The target is a DUF47 family protein from Thermoprotei.

Target sequence: MSYADVIRNVSNALKNDLELSNLIQRTFRLDRHSLIRIMGKTTTTAYRRIHEQLAATIDRAIEKLRKGERDKGLDESERSEILLDLSRSLILIEYQRARDQISQDVANILINVINGLLDSVRQREINVDDLRKIFERGRALIDTFAVIAYEYGR

Starting minibinder: SNAAIRRMLNTLKELAEDMIAILRRQGDGEDNDEKLRELERIYDEAEELSRRAREDDDDDDDDDDDDIDEIFEEFRDLADELRDVFQ

In silico complex, binder last:
């Protein structure tokens, strides 16, 4: 599996549990050289720092979505806050890449995860339970790369 | 650098558009009109910053790193203003 395959499969992995499990397993099965290349100059510390921010953003959104499940709908104010938090995350990723704190490959993976979450929140027809599951899969994806960064980060 | 700035600015424009769509679905009202004007101002500011970033890319590369820090602070300020629309 190549870097291009990882990027292409992020959207699918957000949509269902089997695709998520497959992507995680195939990512851990990449050869050492491929994982080192993906990390590039990204240090373990730099990834941990951005991971903490993204995880907090996703967790806050999941909390709002759990409330929305109980209330049978997501409040428009809470939807706006989720959109804001995800957009701030995209801005942060672009900033850290521009400052050379994370590699292009790491940035693109994270951008694809956050954009997938944004696209899902924008879907007015999607039920709140399905949206929460998408966010949980997004959390699992960024956690996968926290493990990769621990093993292969500079 | 300028590609990153353009993507950051596009992110803010898309956020403003999302929030405008939410307010328009909620219907008419004096409070909504004021919020819509604020969102449109933020969108226009992001567009202006994007145009300036393209012009600077044509002139000189020496200060790109310092410029990205300043632009990031402006994005943070604009995002805070967007949060206030629904508070």
């Amino acid at each position: 599996m190549s870097y291009a395959d990882v990027i292409r499969n992020v959207s699918n992995a957000l949509k269902n549990d089997l695709e998520l499990s497959n992507l995680i397993q195939r990512t851990f099965r990449l050869d050492r050289h491929s994982l080192i290349r993906i990390m590039g100059k990204t240090t373990t510390t730099a990834y941990r720092r951005i991971h903490e921010q993204l995880a907090a953003t996703i967790d806050r959104a999941i909390e709002k979505l759990r409330k929305g499940e109980r209330d049978k709908g997501l409040d428009e104010s809470e939807r706006s806050e989720i959109l804001l938090d995800l957009s701030r995350s995209l801005i942060l990723i672009e900033y850290q890449r521009a400052r050379d704190q994370i590699s292009q490959d790491v940035a693109n993976i994270l951008i694809n995860v956050i954009n997938g979450l944004l696209d899902s929140v924008r879907q007015r027809e999607i039920n709140v339970d399905d949206l929460r599951k998408i966010f949980e899969r997004g959390r699992a994806l960024i956690d996968t790369f926290a493990v990769i960064a621990y093993e292969y980060g500079r | 650098s300028n590609a990153a700035i353009r993507r950051m600015l596009n992110t803010l424009k898309e956020l403003a558009e999302d929030m405008i769509a939410i307010l328009r679905r909620q219907g008419d009202g004096e409070d909504n009109d004021e919020k819509l004007r604020e969102l449109e101002r933020i969108y226009d500011e992001a567009e202006e910053l994007s145009r300036r970033a393209r012009e600077d890319d044509d002139d000189d590369d020496d200060d790109d790193d310092d410029d990205i820090d300043e632009i990031f602070e402006e994005f943070r300020d604009l995002a805070d203003e967007l949060r206030d629309v629904f508070q």

All structures and binding effects here are inferred by computation, not observed in an experiment.

The first variant, p.Met8Asn/p.Asp80Trp, underperforms the starting design in silico by a wide margin. In the binder's first helix, Met8 lies against the target's Ile91, Glu94 and Tyr95, while Asp80 in the third helix forms a salt bridge with the target's Arg88. Asparagine is a short, polar replacement on a largely greasy patch, and tryptophan trades a complementary charge for bulk. Either could be responsible, but the variant cannot be placed reliably on the target, so its contacts are unknown. The starting design remains the running best.

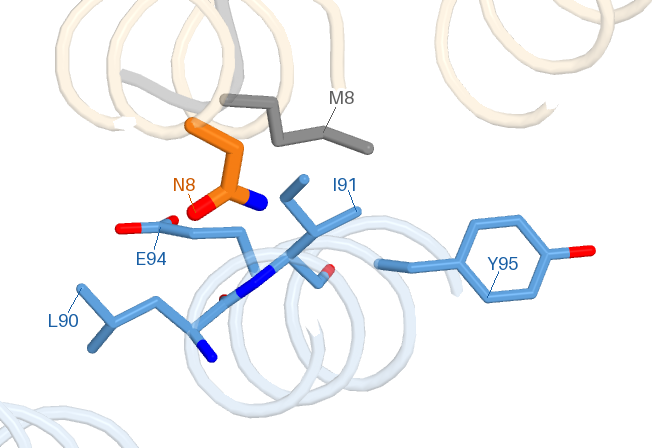
Binder p.Met8Asn, laid onto the earlier design's pose near target Leu90, Ile91, Glu94 and Tyr95, with the old side chain gray, the new one orange and target residues blue. Throughout, dashed lines are the polar contacts of just the one model drawn; the discussion ignores those that don't recur across predictions.

With p.Ala79Gly/p.Phe86Leu, both in the third helix, the modelled interaction gets stronger. Binder Ala79 rests on the target's Arg88, whereas glycine only grazes that residue and Leu84. At binder position 86, leucine keeps phenylalanine's contact with the target's Ser80 and also reaches Glu81. Since glycine offers little surface and tends to destabilize helices, a better fit of the leucine is the more appealing explanation, though the two changes are not separated. This variant becomes the running best.

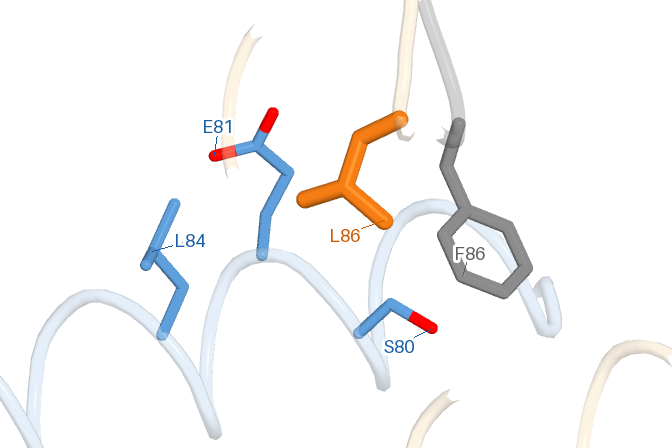
Binder p.Phe86Leu beside the target's Ser80, Glu81 and Leu84.

Built on that design, p.Thr11Ile/p.Gly79Val/p.Arg83Glu is predicted to be advantageous. Binder Ile11, in the first helix, meets the same target residues as threonine (Ser87, Leu90 and Ile91), but with an entirely nonpolar side chain that should suit the latter two. Val79 restores a proper contact with the target's Arg88.

Binder Arg83 pairs with the target's Asp85 but sits close to the like charge of Arg88. Glutamate turns that repulsion into a salt bridge with Arg88 and stays against the target's Leu84. All three changes are plausible contributors, and together they outweigh binder Leu86 losing touch with the target's Ser80 and Glu81. All are carried into the new running best.

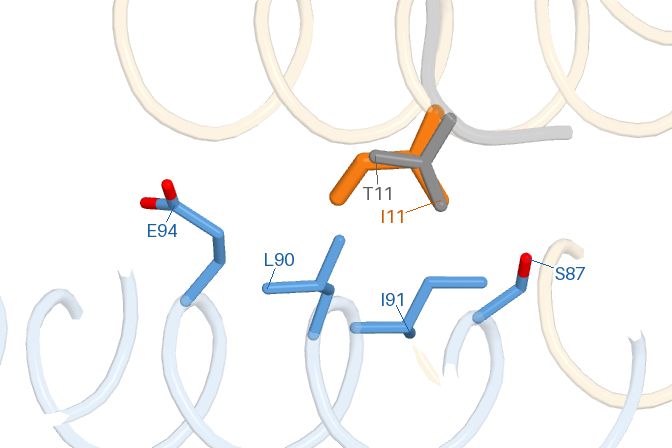
Binder p.Thr11Ile among the target's Ser87, Leu90, Ile91 and Glu94.

The variant p.Glu14Arg/p.Ile22Val, with both substitutions in the first helix, ranks worse. Binder Glu14 forms a salt bridge with the target's Arg122, and arginine still touches that residue but brings two positive charges together. Binder Ile22 contacts the target's Ser80, while the shorter valine contacts Glu76 instead.

Farther away, binder Leu86 picks up the target's Leu84, but binder Ile68 leaves the target's Ala98 and binder Asp69 loses its hydrogen bond and packing with the target's Tyr95. The cost may be spread over several of these changes, and neither substitution is kept.

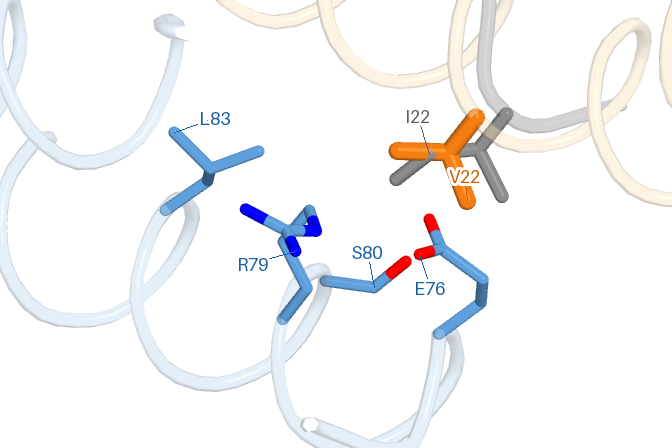
Binder p.Ile22Val near the target's Glu76, Arg79, Ser80 and Leu83.

For p.Glu14Arg/p.Arg25Tyr, the ranking is essentially unchanged. Binder Arg14 again faces the target's Arg122, and the same contacts of binder Ile68 and Asp69 disappear, so these changes do not always bring a net penalty. Binder Arg25, late in the first helix, has mixed surroundings: a salt bridge with the target's Glu76, but like charges nearby in the target's Arg79 and Arg124. Tyrosine gives up both attraction and repulsion and lies against Glu76 and Arg124. The two substitutions could each be nearly neutral or could offset one another, and the running best stays as it is.

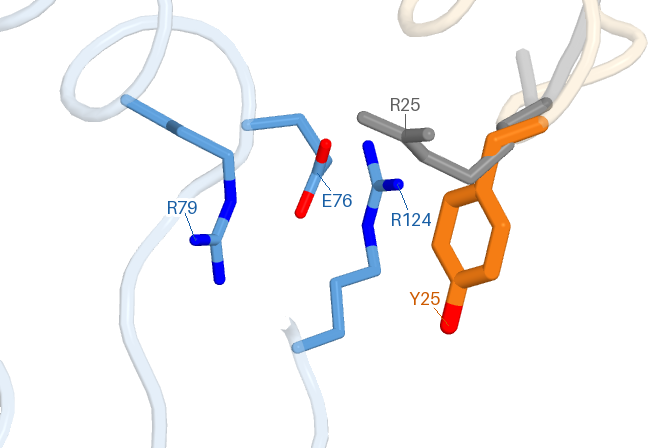
Binder p.Arg25Tyr with the target's Glu76, Arg79 and Arg124.

The pair p.Ile5Leu/p.Arg25Tyr is predicted to be tolerated, with no clear gain. Binder position 5, early in the first helix, has no lasting contact with the target as either residue. Tyr25 again settles against the target's Glu76 and Arg124, and binder Ile68 and Asp69 again lose their hold on the target's Ala98 and Tyr95. Swapping mixed electrostatics for aromatic packing looks like a roughly even trade here, and the variant is not adopted.

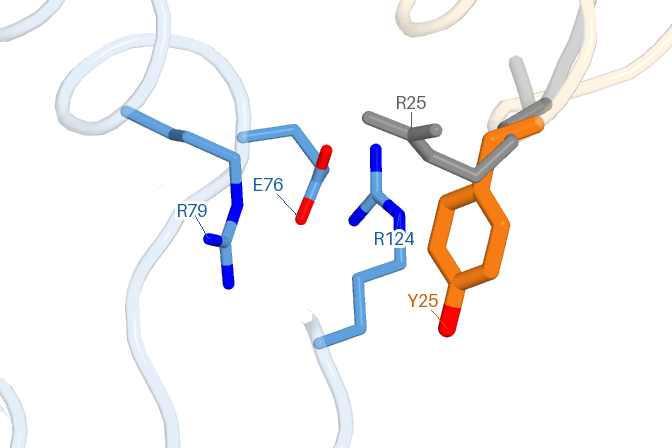
The target's Glu76, Arg79 and Arg124 around binder p.Arg25Tyr.

With p.Phe72Leu/p.Glu83Lys, the modelled interaction gets much weaker. Binder Phe72, in the third helix, covers a hydrophobic patch made of the target's Ile91, Leu92 and Tyr95, and the smaller leucine makes no steady contact there. Binder Lys83 gives up both the packing on the target's Leu84 and the salt bridge with Arg88, as might be expected from a charge reversal.

The contacts of binder Ile68 and Asp69 with the target's Ala98 and Tyr95 also go, while binder Leu86 gains the target's Leu84. The third helix seems to lose its grip at two separate points, and the running best is retained.

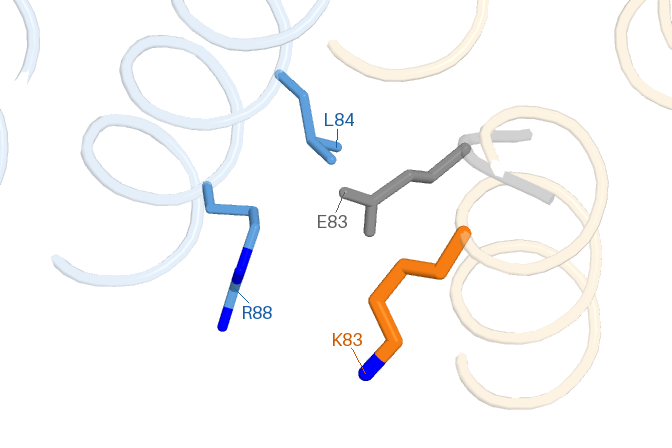
Binder p.Glu83Lys next to the target's Leu84 and Arg88.

Next, p.Ile11Val/p.Leu15Ile ranks far worse, and no trustworthy pose emerges. In the running best, binder Ile11 sits on the target's Ser87, Leu90 and Ile91, and binder Leu15, one helical turn along, sits on the target's Leu83, Leu84 and Ser87. Valine removes a carbon, and isoleucine moves the branch point toward the backbone. Both are still hydrophobic, so the result suggests that shape matters in this stretch, although it cannot say at which position. Both are discarded.

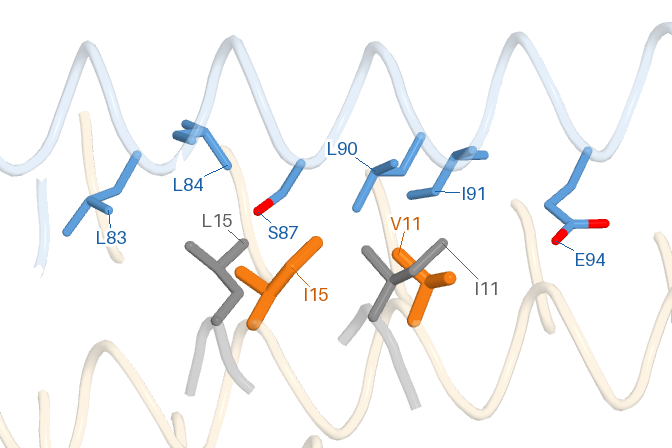
Binder p.Leu15Ile and p.Ile11Val along the target's Leu83, Leu84, Ser87, Leu90, Ile91 and Glu94.

The combination p.Ile11Phe/p.Glu14Gln is predicted to be severely damaging. Binder Phe11 still meets the target's Leu90 and Ile91 but no longer Ser87, and binder Ala4 now touches the target's Glu94, perhaps reflecting a shifted helix. Binder Gln14 remains against the target's Arg122 without the salt bridge. Because that bridge is also missing in a variant that ranks level with the running best, an ill-fitting ring at position 11 is the likelier culprit. The running best keeps Ile11 and Glu14.

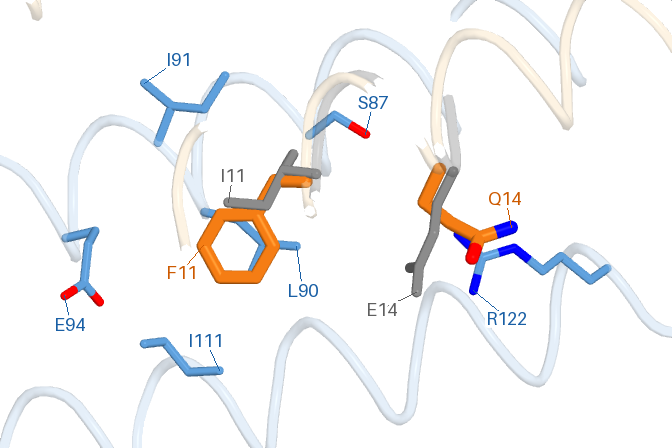
Binder p.Ile11Phe and p.Glu14Gln with the target's Ser87, Leu90, Ile91, Glu94, Ile111 and Arg122.

In silico, p.Arg7Glu/p.Phe72Leu heavily underperforms the running best. Binder Arg7, in the first helix, forms a salt bridge with the target's Glu94, despite the nearby positive charge of the target's Arg97. Glutamate still touches Glu94, but now as a like charge. Binder Leu72 once more fails to engage the hydrophobic patch.

Binder Met8, Glu14 and Ile68 also lose their respective contacts with the target's Glu94, Arg122 and Ala98, while binder Leu86 gains the target's Leu84. Both variants with Leu72 fare very poorly, which points to the importance of the aromatic ring, though each also reverses a charge. Nothing is carried forward.

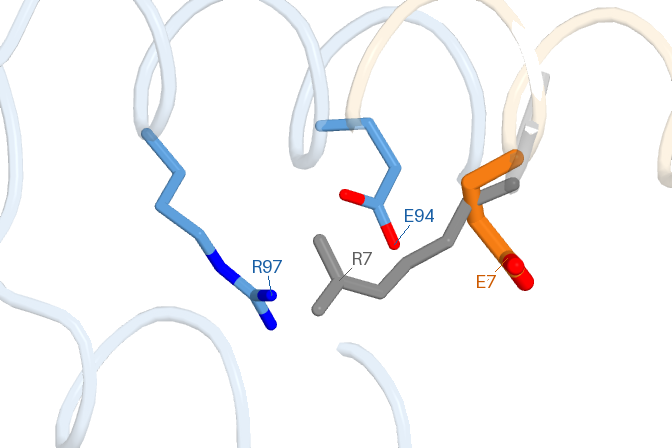
Binder p.Arg7Glu beside the target's Glu94 and Arg97.

The variant p.Arg25Tyr/p.Asp31Ile outperforms the running best in silico. Binder Tyr25 replaces arginine's mixed charge interactions with the familiar packing against the target's Glu76 and Arg124. This time binder Ile22 also gains the target's Glu76 and Leu83, and the contacts of binder Ile68 and Asp69 survive.

Binder position 31, in the loop after the first helix, has no stable target contact as aspartate or isoleucine. Since Tyr25 brings no net gain with its other partners, the loop change may help indirectly, but the contacts do not show how. Both substitutions enter the new running best.

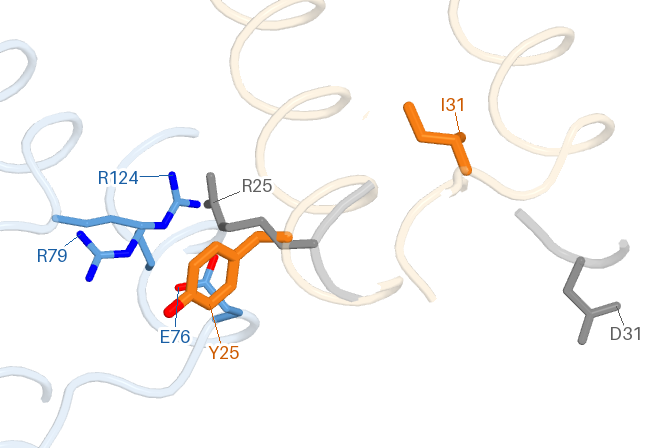
Binder p.Arg25Tyr and p.Asp31Ile, shown with the target's Glu76, Arg79 and Arg124.

Against this design, p.Gln26Glu/p.Asp80Asn ranks worse. Binder Gln26, late in the first helix, lies against the target's Glu76, and glutamate keeps the contact while putting an acid next to an acid. Binder Asn80 makes a hydrogen bond to the target's Arg88 in place of aspartate's salt bridge. Binder Met19 also comes away from the target's Ser80 and Leu84, and binder Ile22 from the target's Leu83. Poorer charge matching at either site could account for the decline, and the variant is set aside.

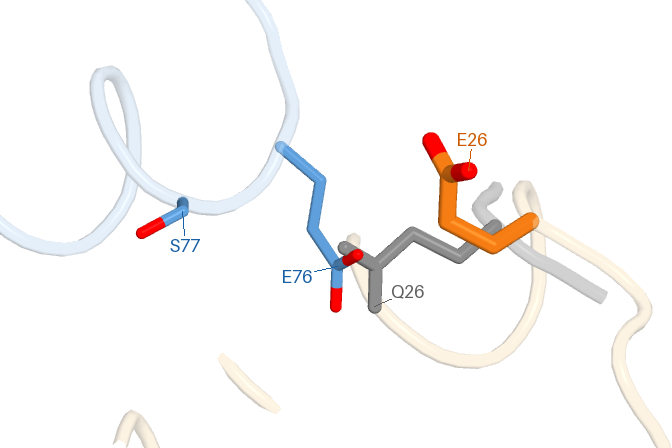
Binder p.Gln26Glu near the target's Glu76 and Ser77.

With p.Ala21Asp/p.Gln26Glu/p.Gly29Thr, the modelled interaction gets weaker. Binder Ala21, in the first helix, only brushes the target's Arg124, whereas aspartate forms a salt bridge with it. Binder Glu26 again sits against the target's Glu76, and loop position 29 stays off the target as glycine or threonine.

Meanwhile binder Met19 loses the target's Leu84, and binder Ile22 loses the target's Glu76 and Leu83. The new salt bridge is apparently not enough to compensate. Glu26 is a suspect, since both variants carrying it show looser packing nearby, but it is never tested alone. The running best is unchanged.

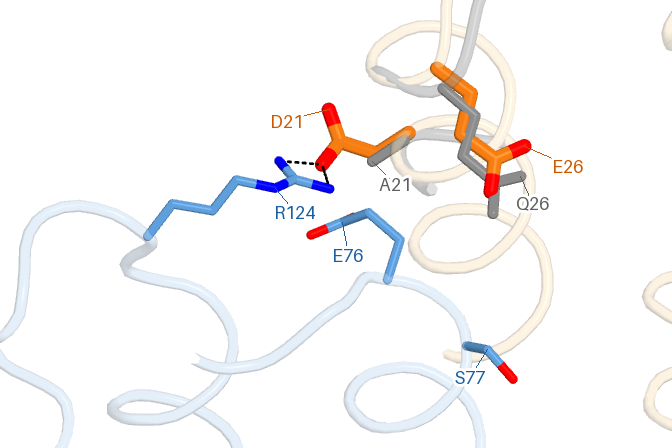
Binder p.Gln26Glu and p.Ala21Asp with the target's Glu76, Ser77 and Arg124.

The triple substitution p.Ile22Ala/p.Asp69Thr/p.Glu83Ala is predicted to be damaging. Binder Ile22 spans the target's Glu76, Arg79, Ser80 and Leu83, of which alanine retains only Glu76. Binder Asp69, in the third helix, leans on and hydrogen bonds to the target's Tyr95 and pairs with Arg99, all of which threonine gives up. Binder Ala83 hardly reaches the target's Leu84 and Arg88.

Binder Met19 also leaves the target's Ser80, Leu83 and Leu84, and new contacts from binder Leu86 to the target's Ser80, Glu81 and Leu84 do not appear to make up the difference. The blame cannot be divided among the three substitutions, and none is kept.

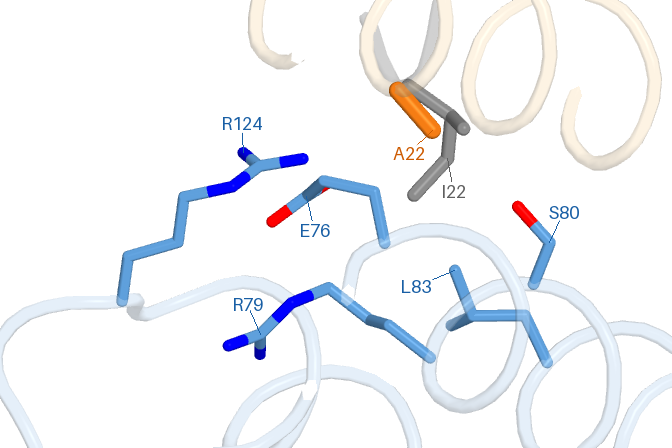
Binder p.Ile22Ala facing the target's Glu76, Arg79, Ser80, Leu83 and Arg124.

For p.Asp44Ala/p.Asp67Lys, the modelled interaction stays about the same. Binder position 44 in the second helix and position 67 in the third have no consistent target contact before or after, which probably explains the tolerance. Binder Asp65 and Ile68 do reach the target's Arg99, the former through a salt bridge, but without a clear benefit. The running best stands.

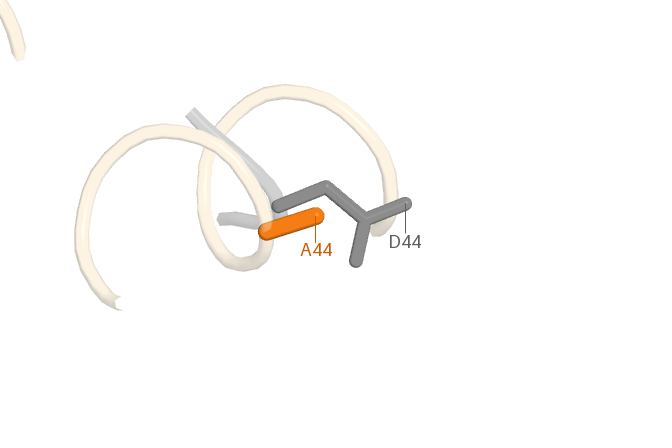
Binder p.Asp44Ala, with no target residue close enough to be drawn.

The variant p.Ile22Val/p.Asp64Ala ranks level with the running best. Binder Val22 keeps the target's Glu76 and Ser80 but lets go of Arg79 and Leu83, and binder position 64, in the third helix, stays clear of the target as either residue. A modest trim at position 22 thus seems acceptable in this background, a reason not to blame valine alone for the earlier decline with p.Glu14Arg/p.Ile22Val. Neither substitution is adopted.

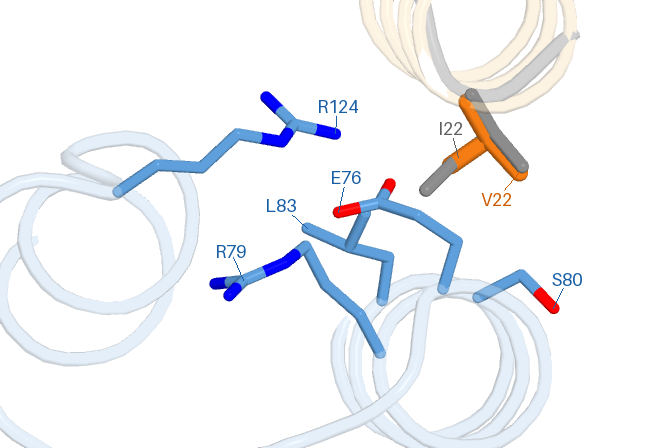
Binder p.Ile22Val among the target's Glu76, Arg79, Ser80, Leu83 and Arg124.

The best design overall is therefore p.Thr11Ile/p.Arg25Tyr/p.Asp31Ile/p.Ala79Val/p.Arg83Glu/p.Phe86Leu relative to the start. It ranks far better than the starting design, and its interface is predicted with confidence.

Final minibinder: SNAAIRRMLNILKELAEDMIAILRYQGDGEINDEKLRELERIYDEAEELSRRAREDDDDDDDDDDDDIDEIFEEFRDLVDELEDVLQ

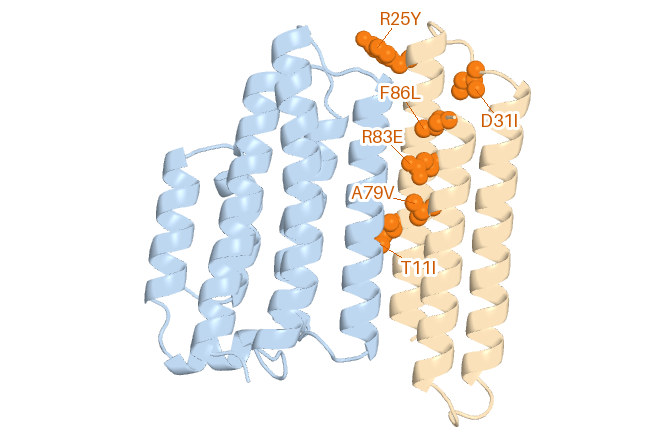
The whole final complex, with the target pale blue, the binder pale orange and side chains that differ from the start as orange spheres.

For this target, the predictions favor a closely fitted hydrophobic face on the binder's first and third helices, laid along the target's Leu83, Leu84, Leu90, Ile91, Leu92 and Tyr95. Binder Met8, Ile11, Leu15 and Phe72 appear central, supported by Met19, Ile68, Phe75, Val79 and a branched aliphatic residue at position 22. Variants that alter Met8 or Leu15, swap Ile11 for valine or phenylalanine, or shrink Phe72 all rank far worse, although always alongside another substitution.

Around that core, the predictions favor complementary charges: binder Asp80 and Glu83 for the target's Arg88, binder Arg7 for the target's Glu94, and binder Asp69 for the target's Arg99 and Tyr95. Binder Glu14 and Asp18 pair with the target's Arg122, though position 14 looks more forgiving. Near the target's Glu76, the best design uses uncharged Tyr25 and Gln26. The changes to avoid, on this computed evidence, are an acid at binder position 7 or 26, a base at position 83, and removal of the charge at position 80, and an extra salt bridge at the rim is unlikely to be worth looser packing in the core.